Interviewer: What surface does the binder cover on this target, a putative ribosomal protein L35Ae from Hexamitinae?

The target sequence is: MNNLFVKGSFVAFKQGMRVNHFGTSLIKINNVATSVEAKYYVGKKVAMVIPKSEKVVYGTITKIHGNNGMVQAKFTSNLSPSFIGNQVRVMLYPQSE

The starting minibinder, 63 residues long, is: SEEIEEIIEAMEYEMTEFIEKVKKTDDEKEIKAFASVFLRNMKEFLKELIEEIIKEAKKKKSQ

Predicted complex (target, then binder):
């Protein structure tokens, strides 16, 4: 059941030219090495399970980032910088919520 | 078998997604990359499906 996703990690916030973009997270998707492969995931939902609380924060992949297979995602609430390095799940099958 | 049905639905959804994305591009690099990702995802779904079928077969035998 929980294997209907691809693993990834929250790497950093997107750096803006005029302001920091804490509303946009950079995700590294496992086994995705090129921007062309990463493009397949644009539009997919993502989820992060917050350690200890087991709350889930949801987001959506909005666009590719760079040429190393990273993507940009926007979560429904801004992530804490302390979550950098946490696992993210890229959902392959849409579910309610 | 609700688990098996969910996995089959996910595989059907993934196939539809792949077809739609391939239809929207004529770039050979993109088509090859999308196919590679699709096949990798389908392989994982198939593994899950086989495991669930085996679980259900064992459950029937133990009844």
């Amino acid at each position: 059941m929980n294997n209907l996703f691809v693993k990834g990690s929250f790497v950093a916030f997107k750096q803006g030219m005029r302001v920091n973009h804490f509303g946009t997270s950079l995700i590294k998707i496992n086994n995705v090495a090129t921007s062309v492969e990463a493009k397949y995931y644009v539009g997919k939902k993502v989820a992060m399970v917050i350690p200890k609380s087991e709350k889930v924060v949801y987001g959506t992949i909005t666009k590719i980032h760079g040429n190393n297979g990273m993507v940009q995602a926007k979560f429904t609430s801004n992530l804490s910088p302390s979550f950098i390095g946490n696992q993210v799940r890229v959902m392959l099958y849409p579910q309610s919520e | 078998s609700e688990e098996i049905e969910e996995i089959i639905e996910a595989m059907e959804y993934e196939m539809t997604e792949f077809i739609e994305k391939v239809k929207k591009t004529d770039d050979e690099k993109e088509i090859k990359a999308f196919a590679s990702v699709f096949l990798r995802n389908m392989k994982e779904f198939l593994k899950e499906l086989i495991e669930e079928i085996i679980k259900e077969a064992k459950k029937k035998k133990s009844q």

Designer: It covers a helical stretch of the target carrying Val36, Glu37, Lys39, Tyr40 and Tyr41, the strand residue Lys44, and loops bearing Asn3, Leu4, Asn31, Leu92, Tyr93 and Pro94. Two binder helices lie across this surface. Every structure and binding effect described here is computed, not measured. Each variant is built on, and compared with, the best design so far, called the template.

Interviewer: What happens with p.Glu3Gly + p.Val22Ala + p.Ala33Val in the binder?

Designer: Ala33 rests against target Val36 and Glu37, while the other two make no lasting contact. Predicted affinity increases, and this becomes the template. Val33 keeps the same partners and may cover them more fully with its branched side chain, though none of the changes is tested alone.

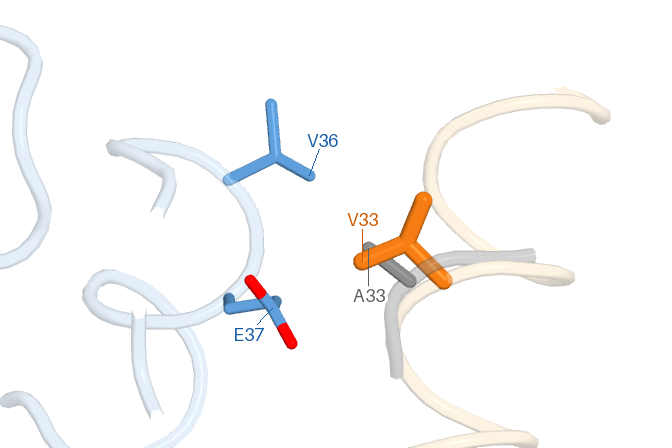
The change p.Ala33Val beside target Val36 and Glu37, with the old side chain gray, the new one orange and target residues blue. These views use one predicted model apiece and draw its polar contacts as dashes; the text counts only contacts that most of the models share.

Interviewer: And p.Val33Phe + p.Phe34Lys + p.Val37Leu?

Designer: All three face the target's helix: Val33 meets its Val36 and Glu37, Phe34 its Val36, Lys39 and Tyr40, and Val37 its Glu37, Tyr40 and Tyr41. Computed binding goes down sharply. No reliable bound arrangement emerges; extra bulk and a new charge may disrupt a snug patch.

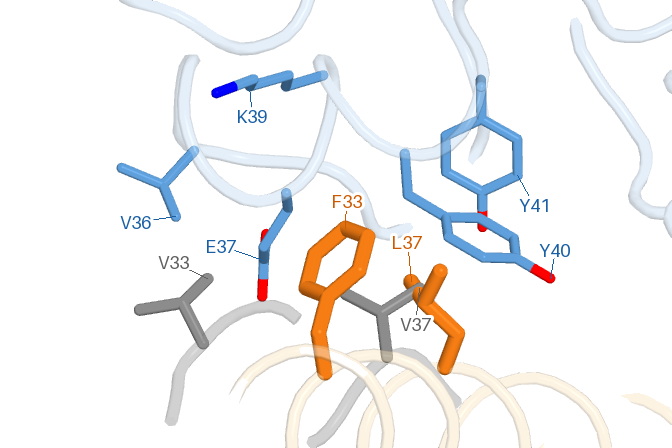
The changes p.Val37Leu + p.Val33Phe with target Val36, Glu37, Tyr40 and Tyr41.

Interviewer: What about p.Phe34Leu + p.Arg40Tyr + p.Phe45Tyr?

Designer: Phe34 lies on the target's helix, Arg40 bonds to the target's Asn31 backbone and Glu37, and Phe45 covers target Leu4 and Leu92. The variant scores far below the template. Its placement is uncertain, but tyrosine cannot replace arginine's salt bridge, which may contribute.

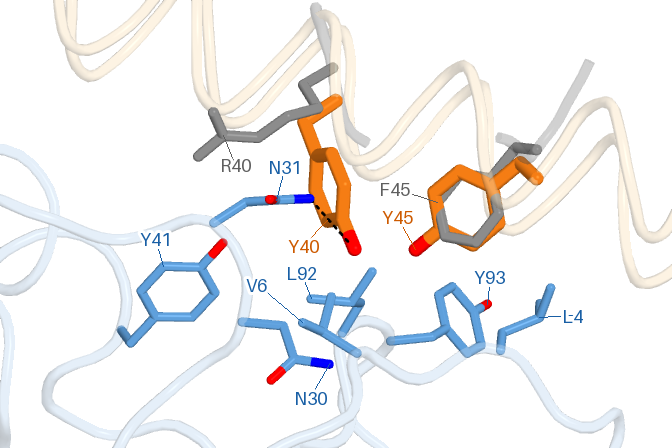
The changes p.Arg40Tyr + p.Phe45Tyr with target Leu4, Asn31 and Leu92.

Interviewer: How does p.Glu14Tyr + p.Phe34Tyr + p.Glu48Leu fare?

Designer: Glu14 hydrogen-bonds to target Tyr40 and pairs with target Lys44, Phe34 spans the target's helix, and Glu48 bonds to target Asn3. Predicted affinity decreases greatly. Tyr14 keeps the hydrogen bond without the salt bridge, Tyr34 meets only target Tyr40, and Leu48 touches its partner without bonding. Lost polar pairing and poorer packing could both matter.

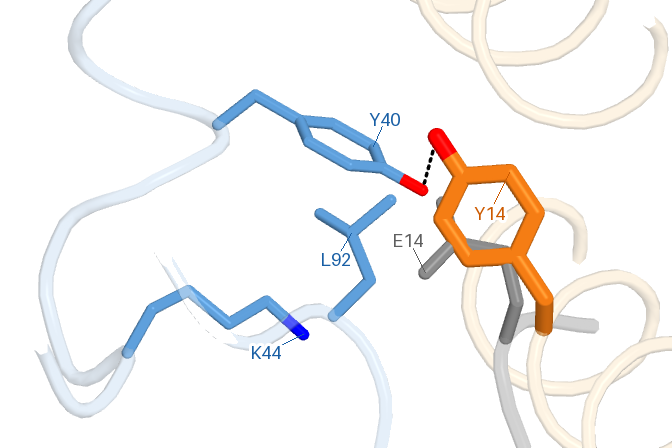
The change p.Glu14Tyr with target Tyr40, Lys44 and Leu92.

Interviewer: What does p.Glu6Asp + p.Glu52Gln do?

Designer: Glu6 hydrogen-bonds to target Asn2 and leans on target Leu4; Glu52 grazes target Met1. Computed binding goes down. Neither replacement holds a contact. Aspartate may be too short to reach, though the charge removed at position 52 could also count.

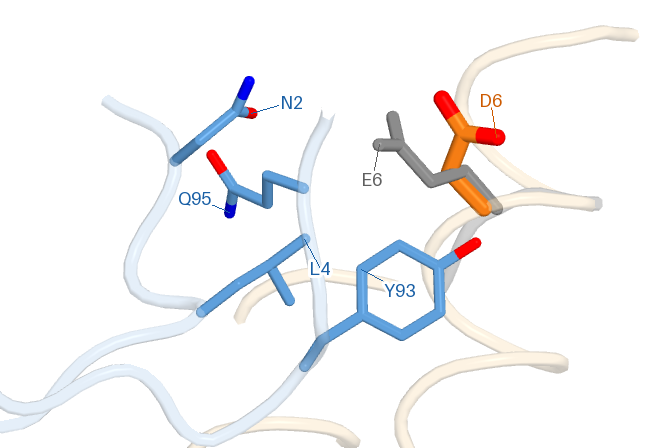
The change p.Glu6Asp with target Asn2, Leu4 and Tyr93.

Interviewer: And p.Ala10Met + p.Phe38Tyr?

Designer: Ala10 sits against target Leu4 and Tyr93, and Phe38 skims target Tyr40. The pair is predicted to be damaging. Met10 keeps its neighbours and Tyr38 engages target Tyr40 more fully, but binder Glu9 loses target Tyr93 and binder Glu6 loses target Leu4. The longer methionine may push nearby residues away.

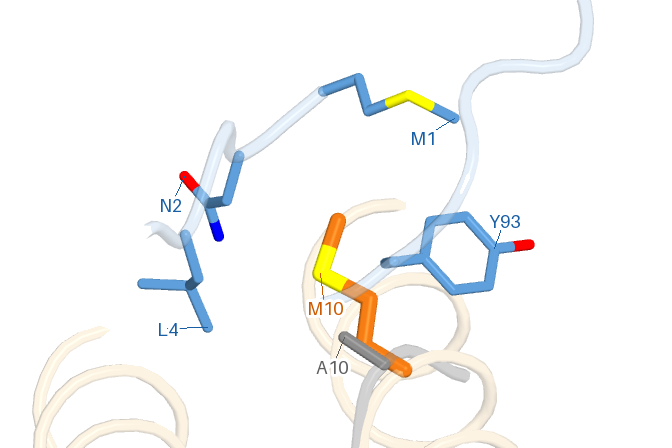
The change p.Ala10Met with target Leu4 and Tyr93.

Interviewer: What comes of p.Val37Lys + p.Asn41Val + p.Glu48Gln?

Designer: Val37 nestles among target Glu37, Tyr40 and Tyr41, Asn41 touches target Leu92, and Glu48 bonds to target Asn3. Predicted affinity decreases steeply, and the binder cannot be placed reliably. Burying a long, charged lysine against the tyrosines is a plausible cause.

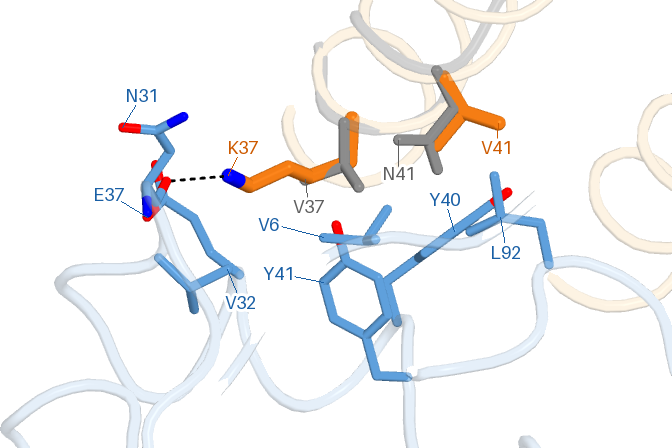
The changes p.Val37Lys + p.Asn41Val with target Glu37, Tyr40, Tyr41 and Leu92.

Interviewer: How about p.Phe18Leu + p.Val33Ile + p.Phe45Asn?

Designer: Phe18 contacts target Tyr40, Val33 target Val36 and Glu37, and Phe45 target Leu4 and Leu92. This scores far below the template. Ile33 retains its partners, but Leu18 and Asn45 hardly reach theirs, and binder Glu17 loses its salt bridge to target Lys44. Thinner hydrophobic coverage is a likely reason.

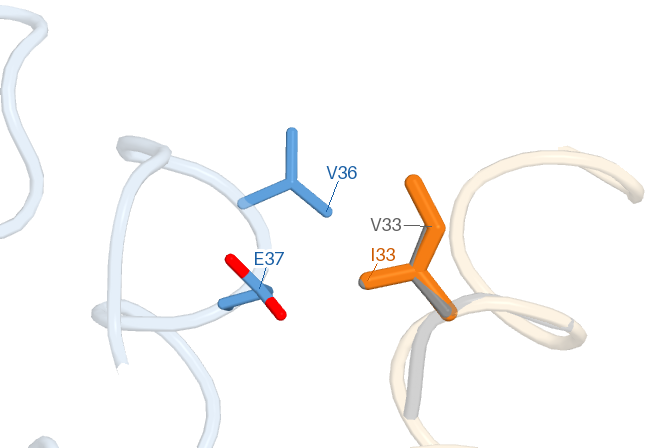
The change p.Val33Ile with target Val36 and Glu37.

Interviewer: What happens with p.Glu44Thr + p.Glu48Gln?

Designer: Glu44 has no stable partner, and Glu48 hydrogen-bonds to target Asn3. Computed binding goes up, and both changes enter the template. Gln48 lies against target Asn3 and bonds to its backbone, while the backbone of binder Gly3 bonds to target Asn2. Thr44 still makes no steady contact. A closer fit to this loop, or less negative charge, may help.

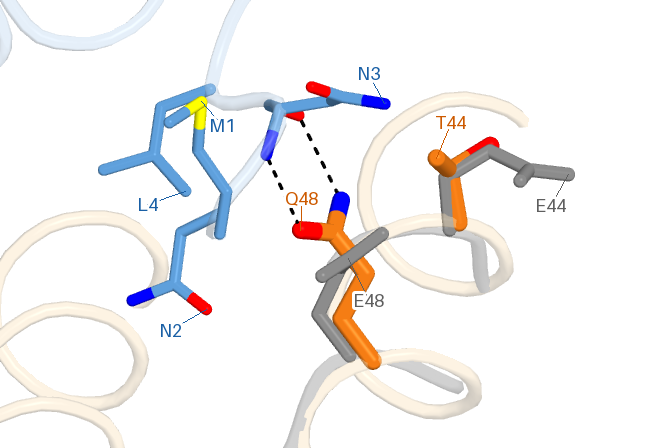
The changes p.Glu48Gln + p.Glu44Thr with target Asn2, Asn3 and Leu4.

Interviewer: And p.Tyr13Phe + p.Phe18Leu + p.Glu52Gln?

Designer: Tyr13 lies across target Leu92, Tyr93 and Pro94, Phe18 meets target Tyr40, and Glu52 brushes target Asn2. The combination is predicted to be very damaging. Phe13 loses target Leu92, Leu18 only grazes target Tyr40, and Gln52 has no steady partner. Leucine again falls short at position 18, suggesting that the ring matters.

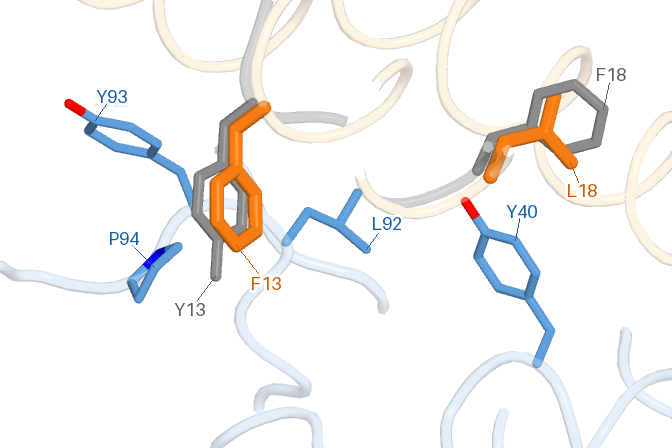
The changes p.Tyr13Phe + p.Phe18Leu with target Tyr40, Leu92, Tyr93 and Pro94.

Interviewer: Where does p.Glu9Phe + p.Lys21Leu + p.Glu30Leu land?

Designer: Glu9 hydrogen-bonds to target Tyr93, Lys21 to the backbone of target Tyr40 and Val42, and Glu30 forms a salt bridge with target Lys39. Predicted affinity decreases markedly. Phe9 and Leu21 still touch their respective tyrosines, while Leu30 merely skims target Val36. Nonpolar side chains cannot make those polar bonds, which probably explains the loss.

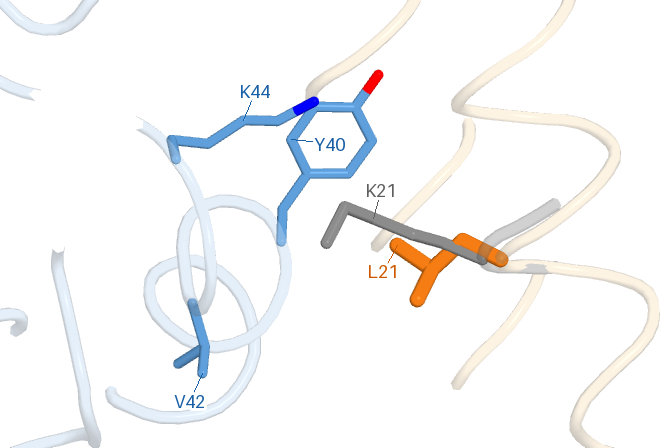
The change p.Lys21Leu with target Tyr40, Val42 and Lys44.

Interviewer: What of p.Val37Tyr + p.Gln48Arg + p.Glu52Asp?

Designer: Val37 fits against target Glu37, Tyr40 and Tyr41, Gln48 holds target Asn3, and Glu52 brushes target Asn2. Computed binding goes far down, leaving no dependable picture of the complex. Every larger residue tried at position 37 accompanies this result, suggesting limited room, although other changes always come along.

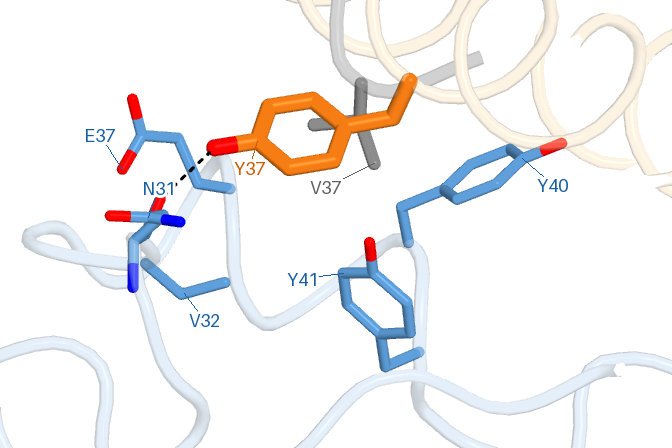
The change p.Val37Tyr with target Glu37, Tyr40 and Tyr41.

Interviewer: How does p.Phe18Val + p.Phe34Tyr compare?

Designer: Both rings contact target Tyr40, and Phe34 also meets target Lys39. The variant scores far below the template. The replacements keep those partners, so local contacts do not explain it. Farther away, binder Gly3, Glu6 and Ile7 lose contacts with target Asn2 or Leu4, perhaps reflecting a shifted helix.

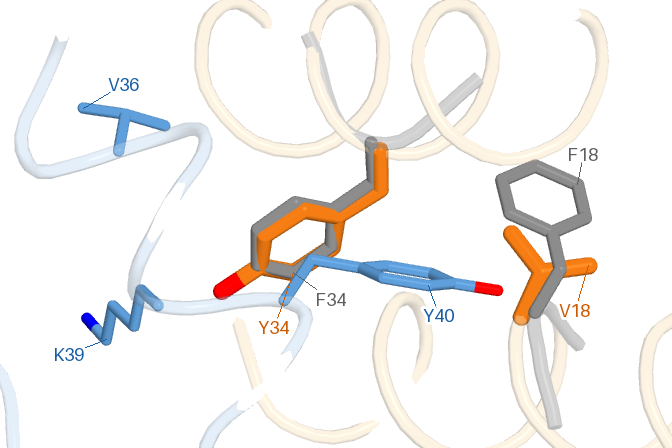
The changes p.Phe34Tyr + p.Phe18Val with target Val36, Lys39 and Tyr40.

Interviewer: And p.Lys21Asp + p.Phe38Leu + p.Gln48His?

Designer: Lys21 bonds to the target backbone at Tyr40 and Val42, Gln48 does so at Asn3, and Phe38 skims target Tyr40. Predicted affinity decreases sharply. His48 keeps its bond and adds target Leu4, and Leu38 stays marginal, but Asp21 loses its bonds and binder Gly3 and Glu6 release target Asn2. Aspartate cannot donate hydrogen bonds to backbone carbonyls as lysine does, a likely contributor.

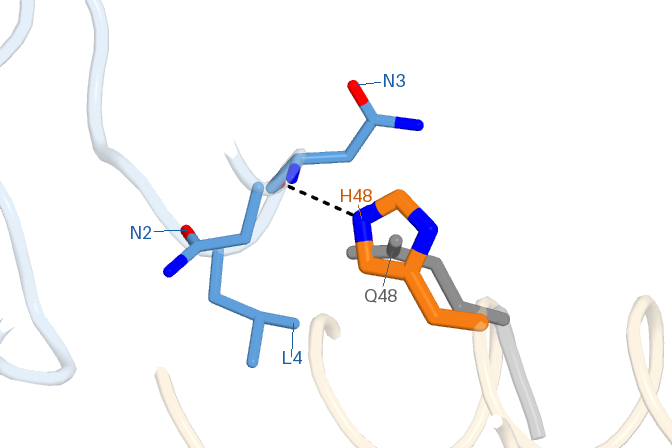
The change p.Gln48His with target Asn2, Asn3 and Leu4.

Interviewer: What does p.Phe34Gln + p.Phe38Leu do?

Designer: Phe34 covers target Lys39 and Tyr40, and Phe38 just reaches the latter. The pair is predicted to be highly damaging. Both replacements touch target Tyr40, and Gln34 bonds to the backbone of target Val36, yet binder Glu14, Phe18 and Lys21 no longer lie against the tyrosine. The original rings may help organize that cluster.

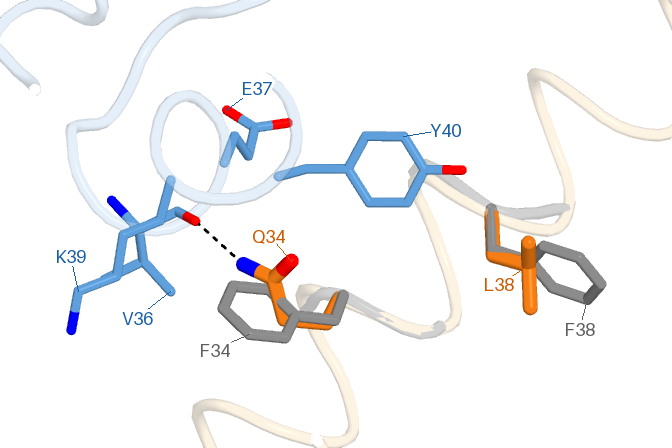
The changes p.Phe34Gln + p.Phe38Leu with target Val36, Lys39 and Tyr40.

Interviewer: What about p.Glu6Ile + p.Glu28Pro + p.Phe45Leu?

Designer: Glu6 bonds to target Asn2 and touches target Leu4 and Tyr93, Glu28 has no lasting contact, and Phe45 covers target Leu4 and Leu92. Predicted affinity increases, making this the template. Leu45 keeps both leucines, and binder Asn41 gains a hydrogen bond to target Tyr41. Ile6 only brushes target Leu4 and Tyr93, and binder Gly3 loses its bond, so contacts offer only a partial explanation. Leucine may fit more comfortably, or proline may steady the start of the second helix.

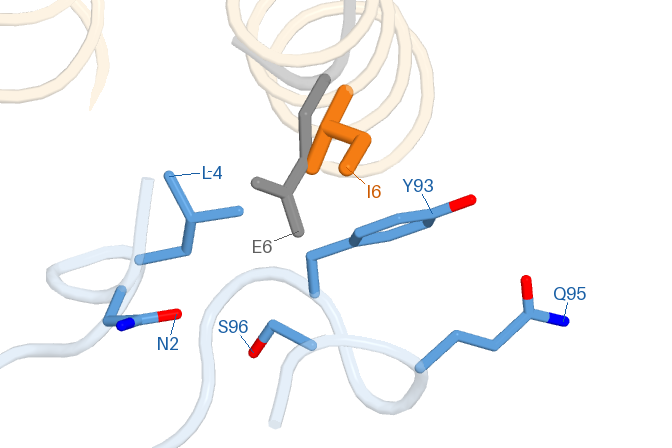
The change p.Glu6Ile with target Asn2, Leu4 and Tyr93.

Interviewer: How does p.Gln48Glu + p.Ala57Ile fare?

Designer: Gln48 bonds to the backbone of target Asn3, while Ala57 has no steady partner. Computed binding is essentially unchanged, so the template stays. Glu48 keeps that bond and also touches target Asn2 and Leu4, while binder Ala10 loses target Leu4. Either amide or acid seems workable, which cautions against crediting glutamine alone for the earlier gain.

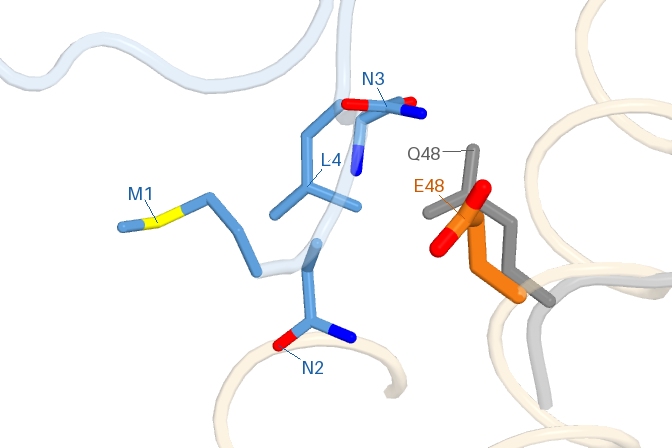
The change p.Gln48Glu with target Asn2, Asn3 and Leu4.

Interviewer: And p.Ile7Phe + p.Glu17Asp + p.Phe34Val?

Designer: Ile7 grazes target Leu4, Glu17 pairs with target Lys44, and Phe34 covers target Lys39 and Tyr40. This scores far below the template. Phe7 settles against target Asn2 and Leu4, and Asp17 keeps the salt bridge. However, Val34 and binder Glu30 no longer rest on target Lys39, and binder Lys21 loses target Val42. Removing the ring at position 34 may loosen this region.

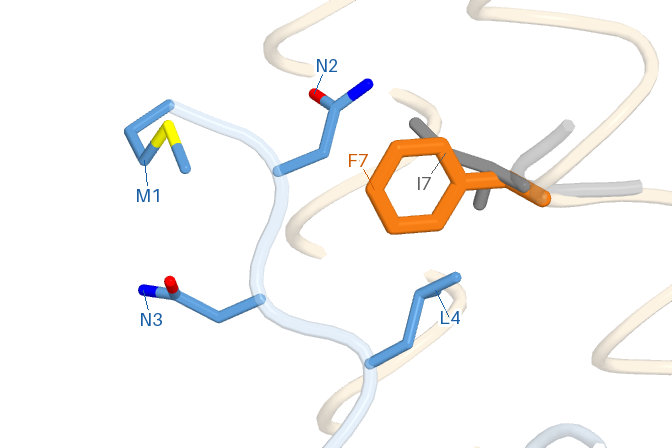
The change p.Ile7Phe with target Asn2 and Leu4.

Interviewer: Which design is best overall?

Designer: The one carrying p.Glu3Gly + p.Glu6Ile + p.Val22Ala + p.Glu28Pro + p.Ala33Val + p.Glu44Thr + p.Phe45Leu + p.Glu48Gln. Its predicted affinity is far above that of the starting design, and its interface is modelled with confidence.

Its sequence is: SEGIEIIIEAMEYEMTEFIEKAKKTDDPKEIKVFASVFLRNMKTLLKQLIEEIIKEAKKKKSQ

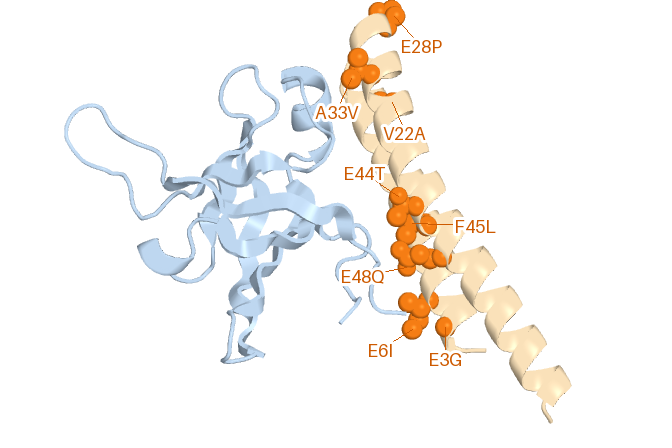
The whole final complex, with the target pale blue, the binder pale orange and side chains that differ from the start as orange spheres.

Interviewer: So what does this target want from a binder?

Designer: The predictions favor surrounding target Tyr40 with binder Phe18, Phe34 and a compact Val37, with Val33 alongside on the target's helix. Around that patch they favor matched polar groups: binder Glu14 and Glu17 for target Lys44, Lys21 for the target backbone, Glu30 for target Lys39, Arg40 for target Asn31 and Glu37, and Asn41 for target Tyr41.

On the loops, they favor binder Glu9, a small Ala10 and Tyr13 against target Tyr93, a hydrophobic residue such as Leu45 against target Leu4 and Leu92, and glutamine or glutamate at position 48 for the backbone of target Asn3.

Because the changes come in groups, each preference is an inference. Still, the predictions argue against enlarging binder position 37, replacing the phenylalanines at 18 and 34, or trading salt bridges and the backbone bonds of Lys21 for nonpolar contact.